The target was an ABC transporter-like protein from Paenibacillus larvae.

Target sequence: MGSRIKIFGYVADNPFLYESLTGYEYITFLSQLWEVSYPEEIVSDLLERFQIKEVYDKRITDYSFGMKKKLAIIGALVHQPKCLILDEPLNGLDPTSAFTAKLFLKEYVNQGNTVFFSTHTLEIAQKLCHRVALLKDGCIYNCDTVENLTQNQSIDLESYYMDVTQSYK

Starting nanobody, numbered sequentially rather than by an antibody scheme: QVQLQESGGGLVQAGGSLRLSCAASGSLLSGYSTGWYRQAPGKQRELVAVIIGGDPEYADSVKGRFTISRDNAKNTVYLQMDSLRPEDTAVYYCNALRWKNGYSSYWGQGTQVTVSS

This is the structural model for those sequences.
């Protein structure tokens, strides 16, 4: 693949996985697609952190929605991208899985990588994001740092959003 | 390339305290997200506490009882465990993670913590 595409990893809200494959077979397929060696250290470590190691050899059709999403995140990382593009990455996860995924994304960004994601959960955006683009009716209403939108934490992002969207009606 | 050595585990009665240490060699921990995980018999390894960009984060099960800290001069991360409960019994593992110019994750060998009732 071209070098520009290798810097990105992508996960849809409802990720498309080849569900007749095992988790191992799927990650192996993605490694071959990206023309990288199977990344044993990354995969083994993330399987442990996401607590899906024991189902990795089972067919994906048997995974819960949360397990499928966690496997998709691992799959997006096999080529070690510098930027993740995530559509509703925490949607449908139980609280423990969402916590683990949030901490992983925070670590990924803290190490100099980039995450661009969508969410309807403004509390998560406020805790995790540096910058937020607020959408209304398919248009960007505002795009600024969380600090500016929350007035340096004087208000939360949800209060700001409710104010501007109700006024905009 | 980074070697992590845990110490400070042992047997303690419920309500007691222990301080775990994780000394690193081969690289400075200040460049890593560092944390503690634990694994009880028959269970999967789980997060206990982690420092990400200088900010501590805790699992709900230990929040308010455990404190993670790092001493960069000694290249050591600590876990102060207070008000220990029998369910805290596990092997505790130190982890150092860096995701810059590639993925690097290092684990210690673990230290046993046993909390008797």
């Amino acid at each position: 693949m071209g070098s520009r595409i290798k810097i990105f990893g992508y996960v849809a809200d409802n990720p498309f996985l080849y569900e007749s494959l095992t988790g191992y077979e799927y990650i192996t397929f993605l490694s071959q697609l990206w023309e990288v060696s199977y990344p044993e250290e990354i995969v083994s470590d993330l399987l442990e952190r996401f607590q899906i190691k024991e189902v990795y050899d089972k067919r994906i059709t048997d995974y819960s929605f949360g397990m499928k999403k966690k496997l998709a995140i691992i799959g997006a990382l096999v080529h070690q991208p510098k930027c993740l593009i995530l559509d509703e990455p925490l949607n449908g996860l139980d609280p423990t899985s969402a916590f683990t995924a949030k901490l992983f994304l925070k670590e990924y960004v803290n190490q100099g990588n980039t995450v661009f994601f969508s969410t309807h959960t403004l509390e998560i955006a406020q805790k995790l994001c540096h910058r937020v683009a607020l959408l209304k009716d398919g248009c960007i209403y505002n795009c600024d740092t969380v600090e500016n939108l929350t007035q340096n934490q004087s208000i939360d992002l949800e209060s700001y959003y409710m104010d501007v969207t109700q006024s905009y009606k | 390339q980074v070697q992590l050595q845990e110490s400070g585990g042992g047997l303690v009665q419920a309500g007691g305290s222990l301080r775990l240490s994780c000394a690193a060699s081969g690289s400075l921990l200040s460049g890593y997200s560092t944390g503690w995980y634990r694994q009880a018999p028959g269970k999967q390894r789980e997060l206990v506490a982690v420092i990400i960009g200088g900010d501590p984060e805790y699992a709900d099960s230990v929040k308010g009882r455990f404190t993670i800290s790092r001493d960069n001069a000694k290249n050591t991360v600590y876990l102060q465990m207070d008000s220990l409960r029998p369910e805290d019994t596990a092997v505790y593992y130190c982890n150092a993670l860096r995701w810059k110019n590639g993925y690097s994750s290092y684990w210690g060998q673990g230290t046993q913590v046993t909390v008797s009732s």

All structures and changes in binding described here were computed, not measured.

After S33T/R98T, the binder was predicted to hold the target more tightly than the starting design did. In CDR1, T33 kept the serine's packing against target E107 and added a hydrogen bond to target Q111. In CDR3, T98 also hydrogen-bonded to Q111, where the arginine had only packed. Short hydroxyl side chains suit a glutamine amide, which may have outweighed contacts lost by binder R45 and N95. This design became the baseline, the best so far and the parent of the next.

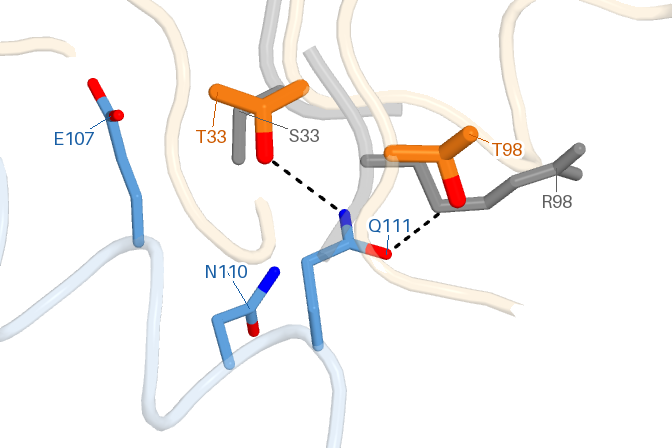
S33T/R98T beside target E107, N110 and Q111, with old side chains in gray, new ones in orange and target residues in blue. In every panel, a dashed line is a polar contact in that particular model; the text counts only contacts that most of the models share.

The I52P/E57D variant was expected to be far less able to bind than the baseline. In CDR2, I52 had lain against target L103, K106, E107 and N110, whereas proline only grazed E107. Binder D57 preserved the glutamate's packing on target L103 and its salt bridge to K106, so the missing isoleucine surface was the likelier cause. Neither replacement was kept.

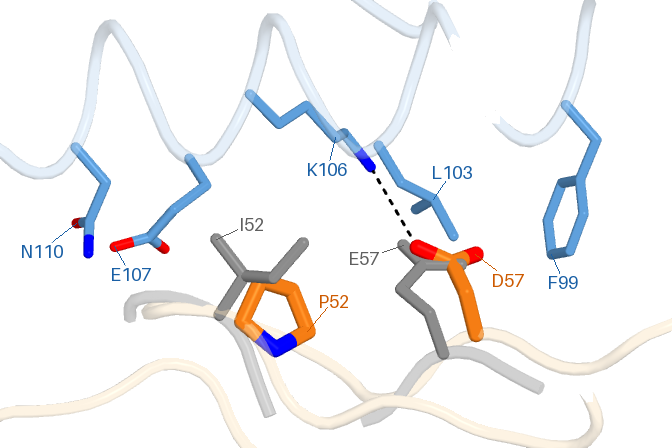
I52P/E57D with target F99, L103, K106, E107 and N110.

For G31D/I52Y, the predicted outcome was a large loss of affinity, and the baseline stood. Tyrosine still reached target K106, E107 and N110 but gave up the isoleucine's hydrophobic contact with L103. In CDR1, G31 had brushed target Q111, while aspartate found no stable partner. This design alone could not separate the two effects.

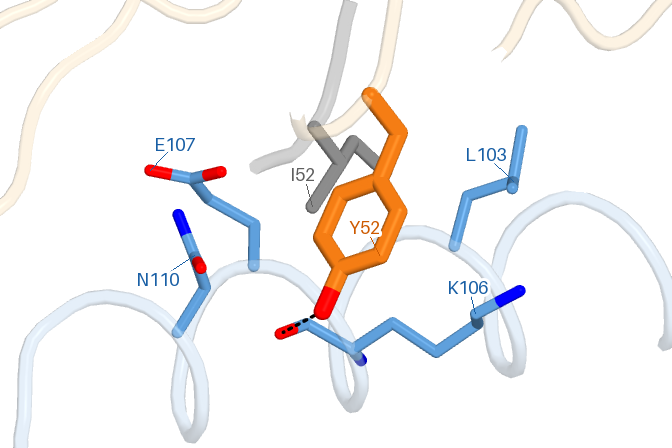
I52Y with target L103, K106, E107 and N110.

Next to the baseline, Y103N/S104R was modelled as binding far worse and was dropped. In CDR3, Y103 had rested on target E41, I42 and D45, hydrogen-bonding to D45 and, through the backbone, to Q80. Binder S104 had only skimmed target E41. The variant could not be placed reliably on the target, so its contacts were unknown, though removing such a well-connected ring was a plausible cause.

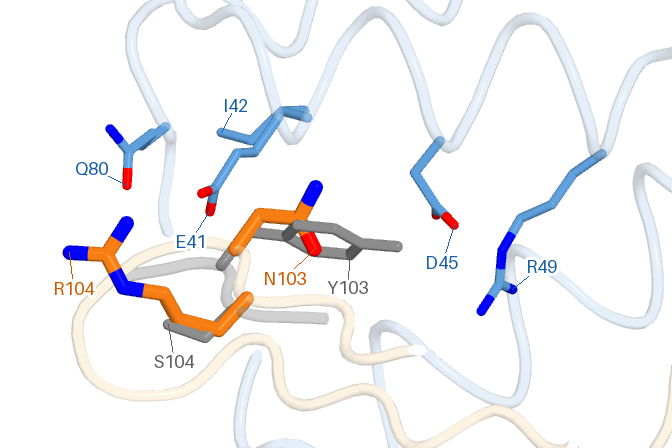
Y103N/S104R with target E41, I42, D45, R49 and Q80.

After I52Y/S104T, the binder's predicted grip was much looser than the baseline's. This time Y52 made only a glancing contact with target L103, in place of the isoleucine's broad packing along that helix. Binder T104 remained as marginal at target E41 as the serine had been, which pointed to a poor fit of the bulky tyrosine. The pair was discarded.

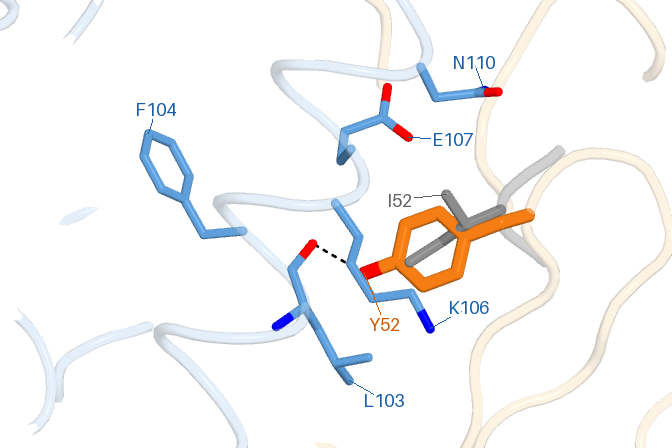
I52Y with target L103, F104, K106, E107 and N110.

The A59M/W99V variant was predicted to leave the binder less able to bind, and it was not kept. In CDR2, methionine packed against target F99, which alanine had scarcely reached. In CDR3, valine retained the tryptophan's contacts with target Y108 and Q111 but lost I42 and F104. Uncovering those hydrophobic residues probably cost more than the methionine supplied.

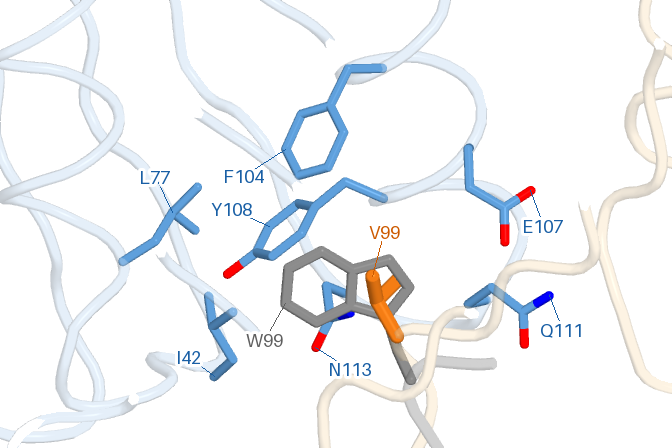
W99V with target residues including I42, F104, Y108 and Q111.

For I52W, the computed result was a large drop in affinity, leaving the baseline in place. Of the isoleucine's partners on the target, L103, K106, E107 and N110, tryptophan held only K106. As a lone replacement, it gave clean evidence about this position: the helix surface seemed to suit a compact, branched side chain better than a large, rigid ring.

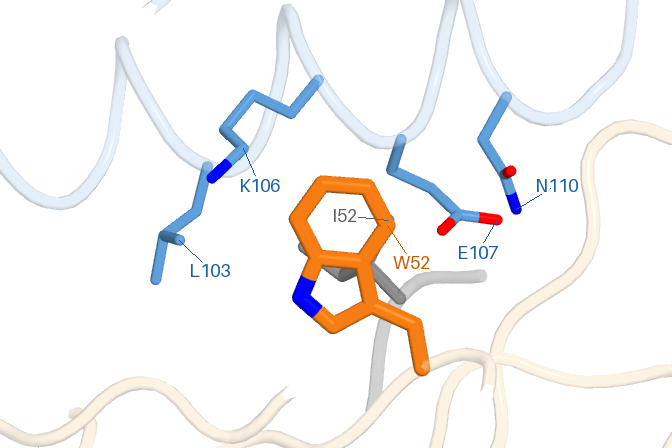
I52W with target L103, K106, E107 and N110.

Compared with the baseline, G31D/L97V was predicted to bind better. In CDR3, L97 had only loosely approached target R49, E107 and Q111, whereas the shorter valine settled against E107, a contact that binder I52 now lost. Binder D31, like the glycine, hardly met target Q111. Valine's fit was therefore the likelier source of the gain, although it was not tested alone. Both replacements entered the baseline.

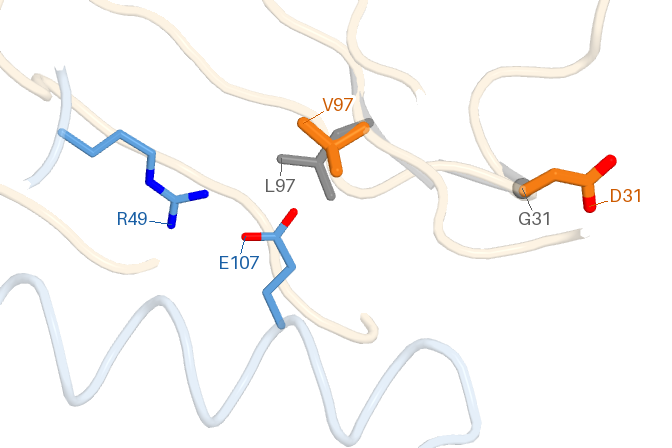
G31D/L97V with target R49 and E107.

After T98Y/W99V, the binder was expected to hold on far more loosely than the new baseline. Binder T98 had been in light contact with target Q111, and tyrosine found no lasting partner. Binder W99 had spanned target I42, F104, Y108 and Q111, but valine reached only Q111. Again a small side chain appeared unable to stand in for the broad indole, and the design was set aside.

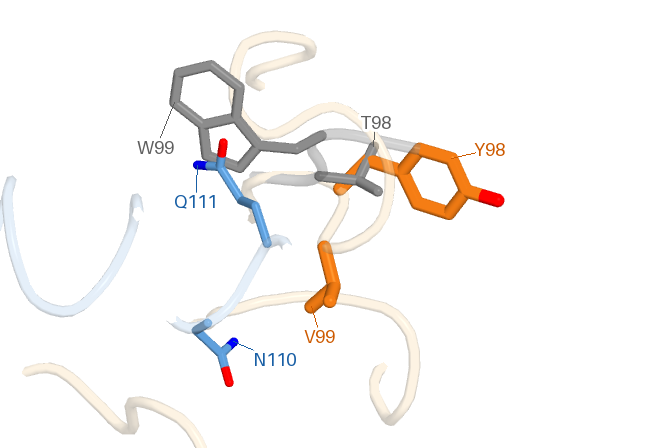
T98Y/W99V near target N110 and Q111, with the old binder overlaid on the new pose.

The T33V variant was computed to be better able to bind than the baseline. Valine has nearly the shape of threonine, with a methyl in place of the hydroxyl. It stayed against target E107 and exchanged the hydrogen bond to target Q111 for packing, while binder W99 gained a hydrogen bond to E107. Shape thus seemed to matter more than polarity at binder position 33. V33 was carried forward.

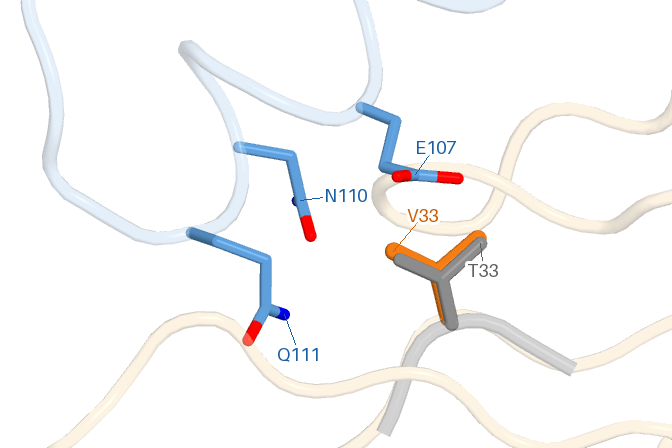
T33V with target E107, N110 and Q111.

For Y103F/S105G, the prediction was a gain of affinity. Phenylalanine kept the tyrosine's packing on target E41, I42 and D45 and the backbone hydrogen bond to Q80, losing the bond to D45. Nearby in CDR3, glycine gave up the serine's hydrogen bonds to target E41 and D45. Such bonds may be worth little when water can replace them. New framework packing, of binder Y37 on target R49 and binder Q44 on target Q51 and E54, may also have helped. The pair joined the baseline.

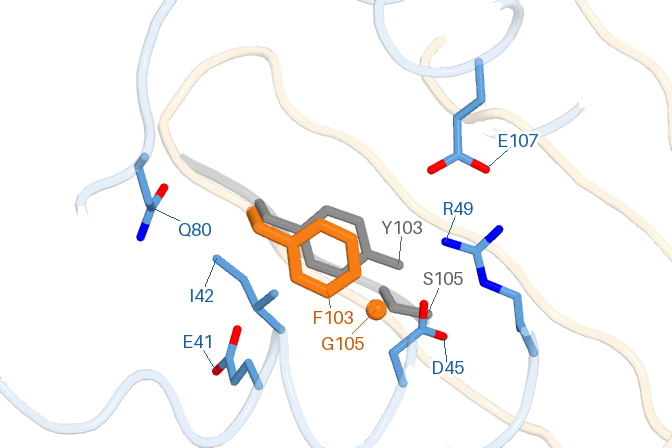
Y103F/S105G with target residues including E41, I42, D45 and Q80.

Against that baseline, G53A/V97L was modelled as binding far worse and was rejected. In CDR2, alanine stayed at the edge of target N110, as glycine had. The restored leucine leaned on target R49 instead of E107, and binder W99 lost its hydrogen bonds to target E107 and Q111. The longer side chain may have disturbed the seating of CDR3, though a cost from the alanine could not be excluded.

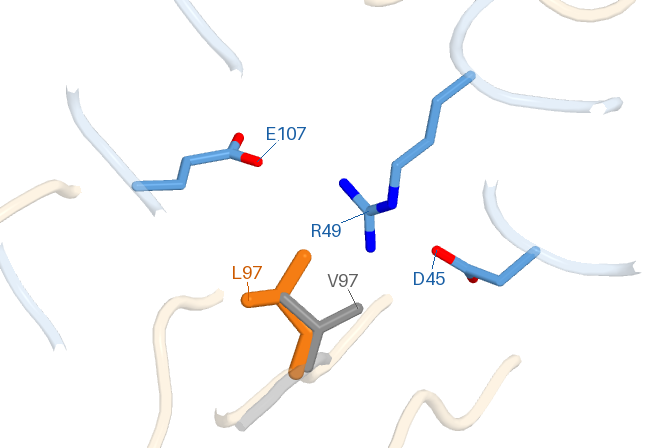
V97L with target D45, R49 and E107.

After N95S/S104P, the predicted hold on the target was much weaker than the baseline's. At the base of CDR3, N95 had hydrogen-bonded to target D45, while the shorter serine merely grazed target R49. Proline lost the faint contact of binder S104 with target E41, and binder V97 and W99 lost interactions with target E107. Either the missing bond or proline's constrained backbone could have shifted the loop. Neither replacement was retained.

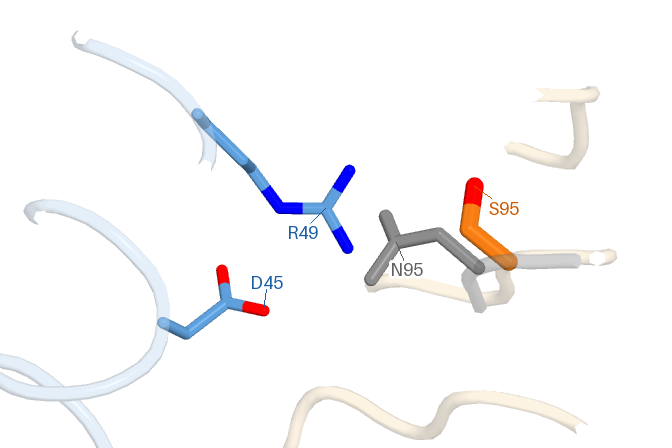
N95S with target D45 and R49.

The F103R/S104E variant was expected to be far less capable of binding, and the baseline was unchanged. Arginine formed salt bridges with target D45 and E107 and still touched I42, but it lost the ring's packing on E41 and D45 and the backbone bond to Q80. It also brought a positive charge close to target R49. Binder E104, like the serine, hardly engaged target E41. The salt bridges apparently could not repay the lost packing and the repulsion.

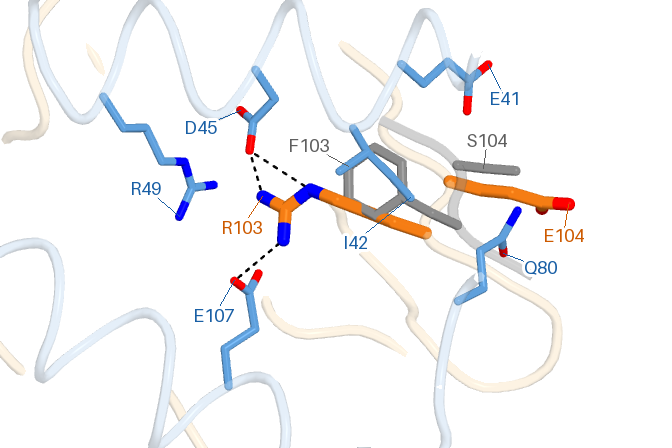
F103R/S104E with target E41, I42, D45, R49, Q80 and E107.

For D31H/V97Q, the predicted outcome was a steep fall in affinity, and the pair was dropped. Binder V97 had packed against target E107, while binder D31 had only brushed target Q111. No dependable structure emerged for the variant, so new contacts could not explain the result. A long, polar glutamine may have fitted poorly in the valine's place.

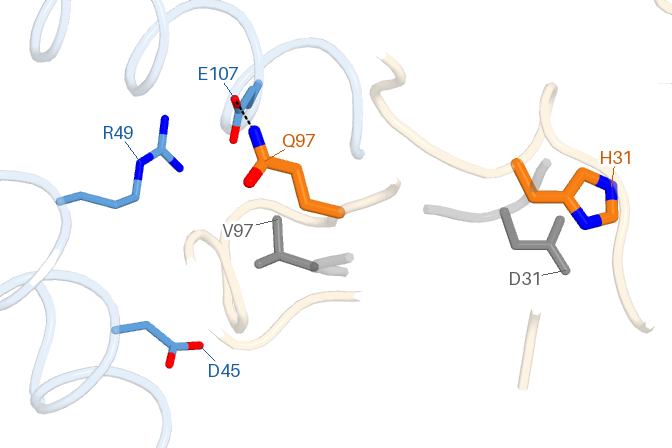
D31H/V97Q with target D45, R49 and E107.

Relative to the baseline, G53T/T98E was computed to bind worse and was not adopted. Binder position 53 remained on the fringe of target N110, while glutamate lost the hydrogen bond that binder T98 made to target Q111 in this baseline. That loss may have contributed, despite new hydrogen bonds from binder I52 to target N110 and from binder W107 to target D45.

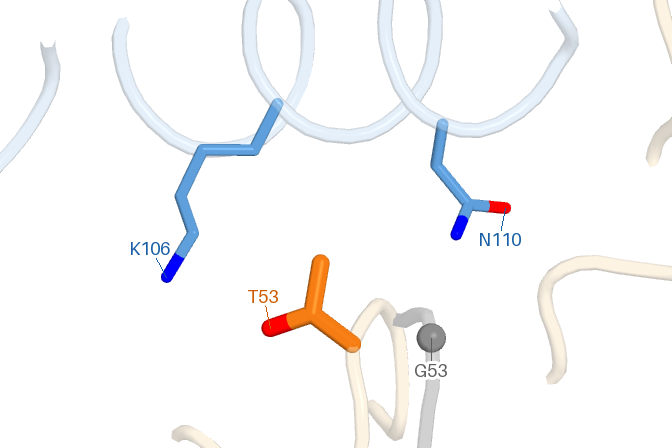
G53T with target K106 and N110.

After A59T, the binder was predicted to hold the target about as tightly as the baseline did. Threonine, like alanine, scarcely reached target F99, and no other contacts changed. This peripheral position seemed indifferent to a small polar addition, and A59 stayed.

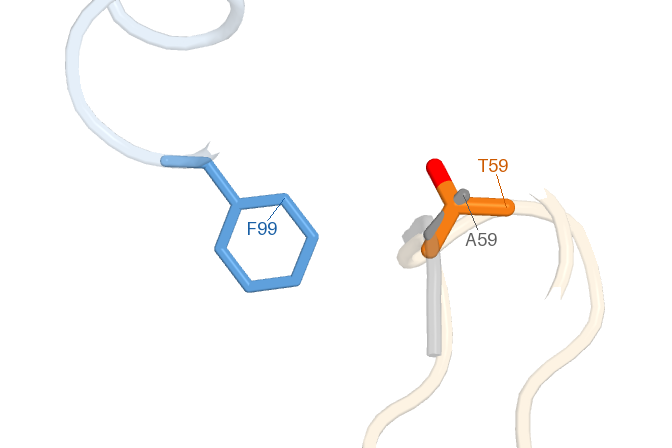
A59T with target F99.

The F103L variant was predicted to leave the binder much less able to bind. Leucine packed against target I42 and L46 but lost the ring's contacts with E41 and D45. The backbone bond to target Q80 passed to binder G102, and binder T98 and K100 lost contacts with target Q111. Hydrophobicity alone appeared insufficient here, suggesting that the flat ring helped seat the whole loop. F103 was retained.

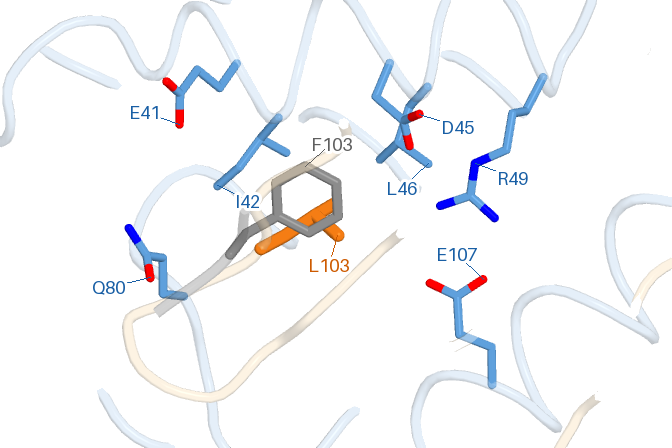
F103L with target residues including E41, I42, D45, L46 and Q80.

The best design overall was the baseline reached with Y103F/S105G. It carried G31D/S33V/L97V/R98T/Y103F/S105G relative to the start and was predicted to bind far better, with a confidently modelled interface.

Final sequence: QVQLQESGGGLVQAGGSLRLSCAASGSLLSDYVTGWYRQAPGKQRELVAVIIGGDPEYADSVKGRFTISRDNAKNTVYLQMDSLRPEDTAVYYCNAVTWKNGFSGYWGQGTQVTVSS

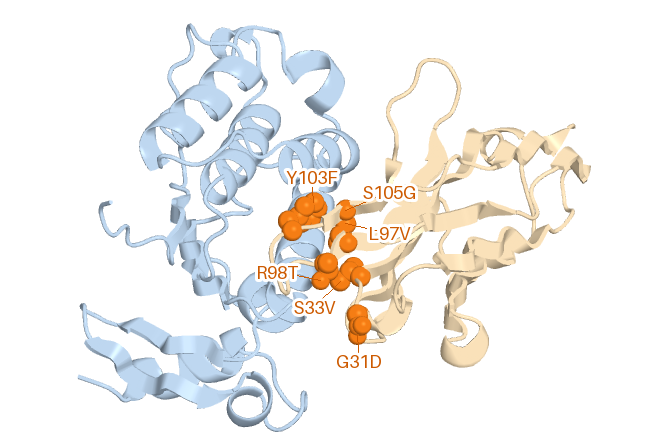
The final complex, with the target in pale blue, the binder in pale orange and side chains that differ from the start as orange spheres.

Taken together, the predictions favored an interface built around two aromatic side chains in CDR3. Binder W99 covered target I42, L77, F104, E107, Y108 and Q111, and binder F103 lay across target E41, I42 and D45. Along the target helix bearing K106 to Q111, they favored compact, beta-branched binder residues: valine at 33 and 97, isoleucine at 52 and a hydrogen-bonding threonine at 98. Polar support came from binder N95, bonded to target D45, and from salt bridges of binder R45 with target E48 and binder E57 with target K106.

The evidence was cleanest at binder positions 33, 52 and 103, where single replacements were compared; D31, V97, T98 and G105 each arrived as part of a pair. The predictions disfavored designs with proline or a large ring at 52, a longer side chain at 97, valine in place of W99, or no aromatic ring at 103. Even on this charged surface, they tended to reward a close fit of shape over extra hydrogen bonds or salt bridges.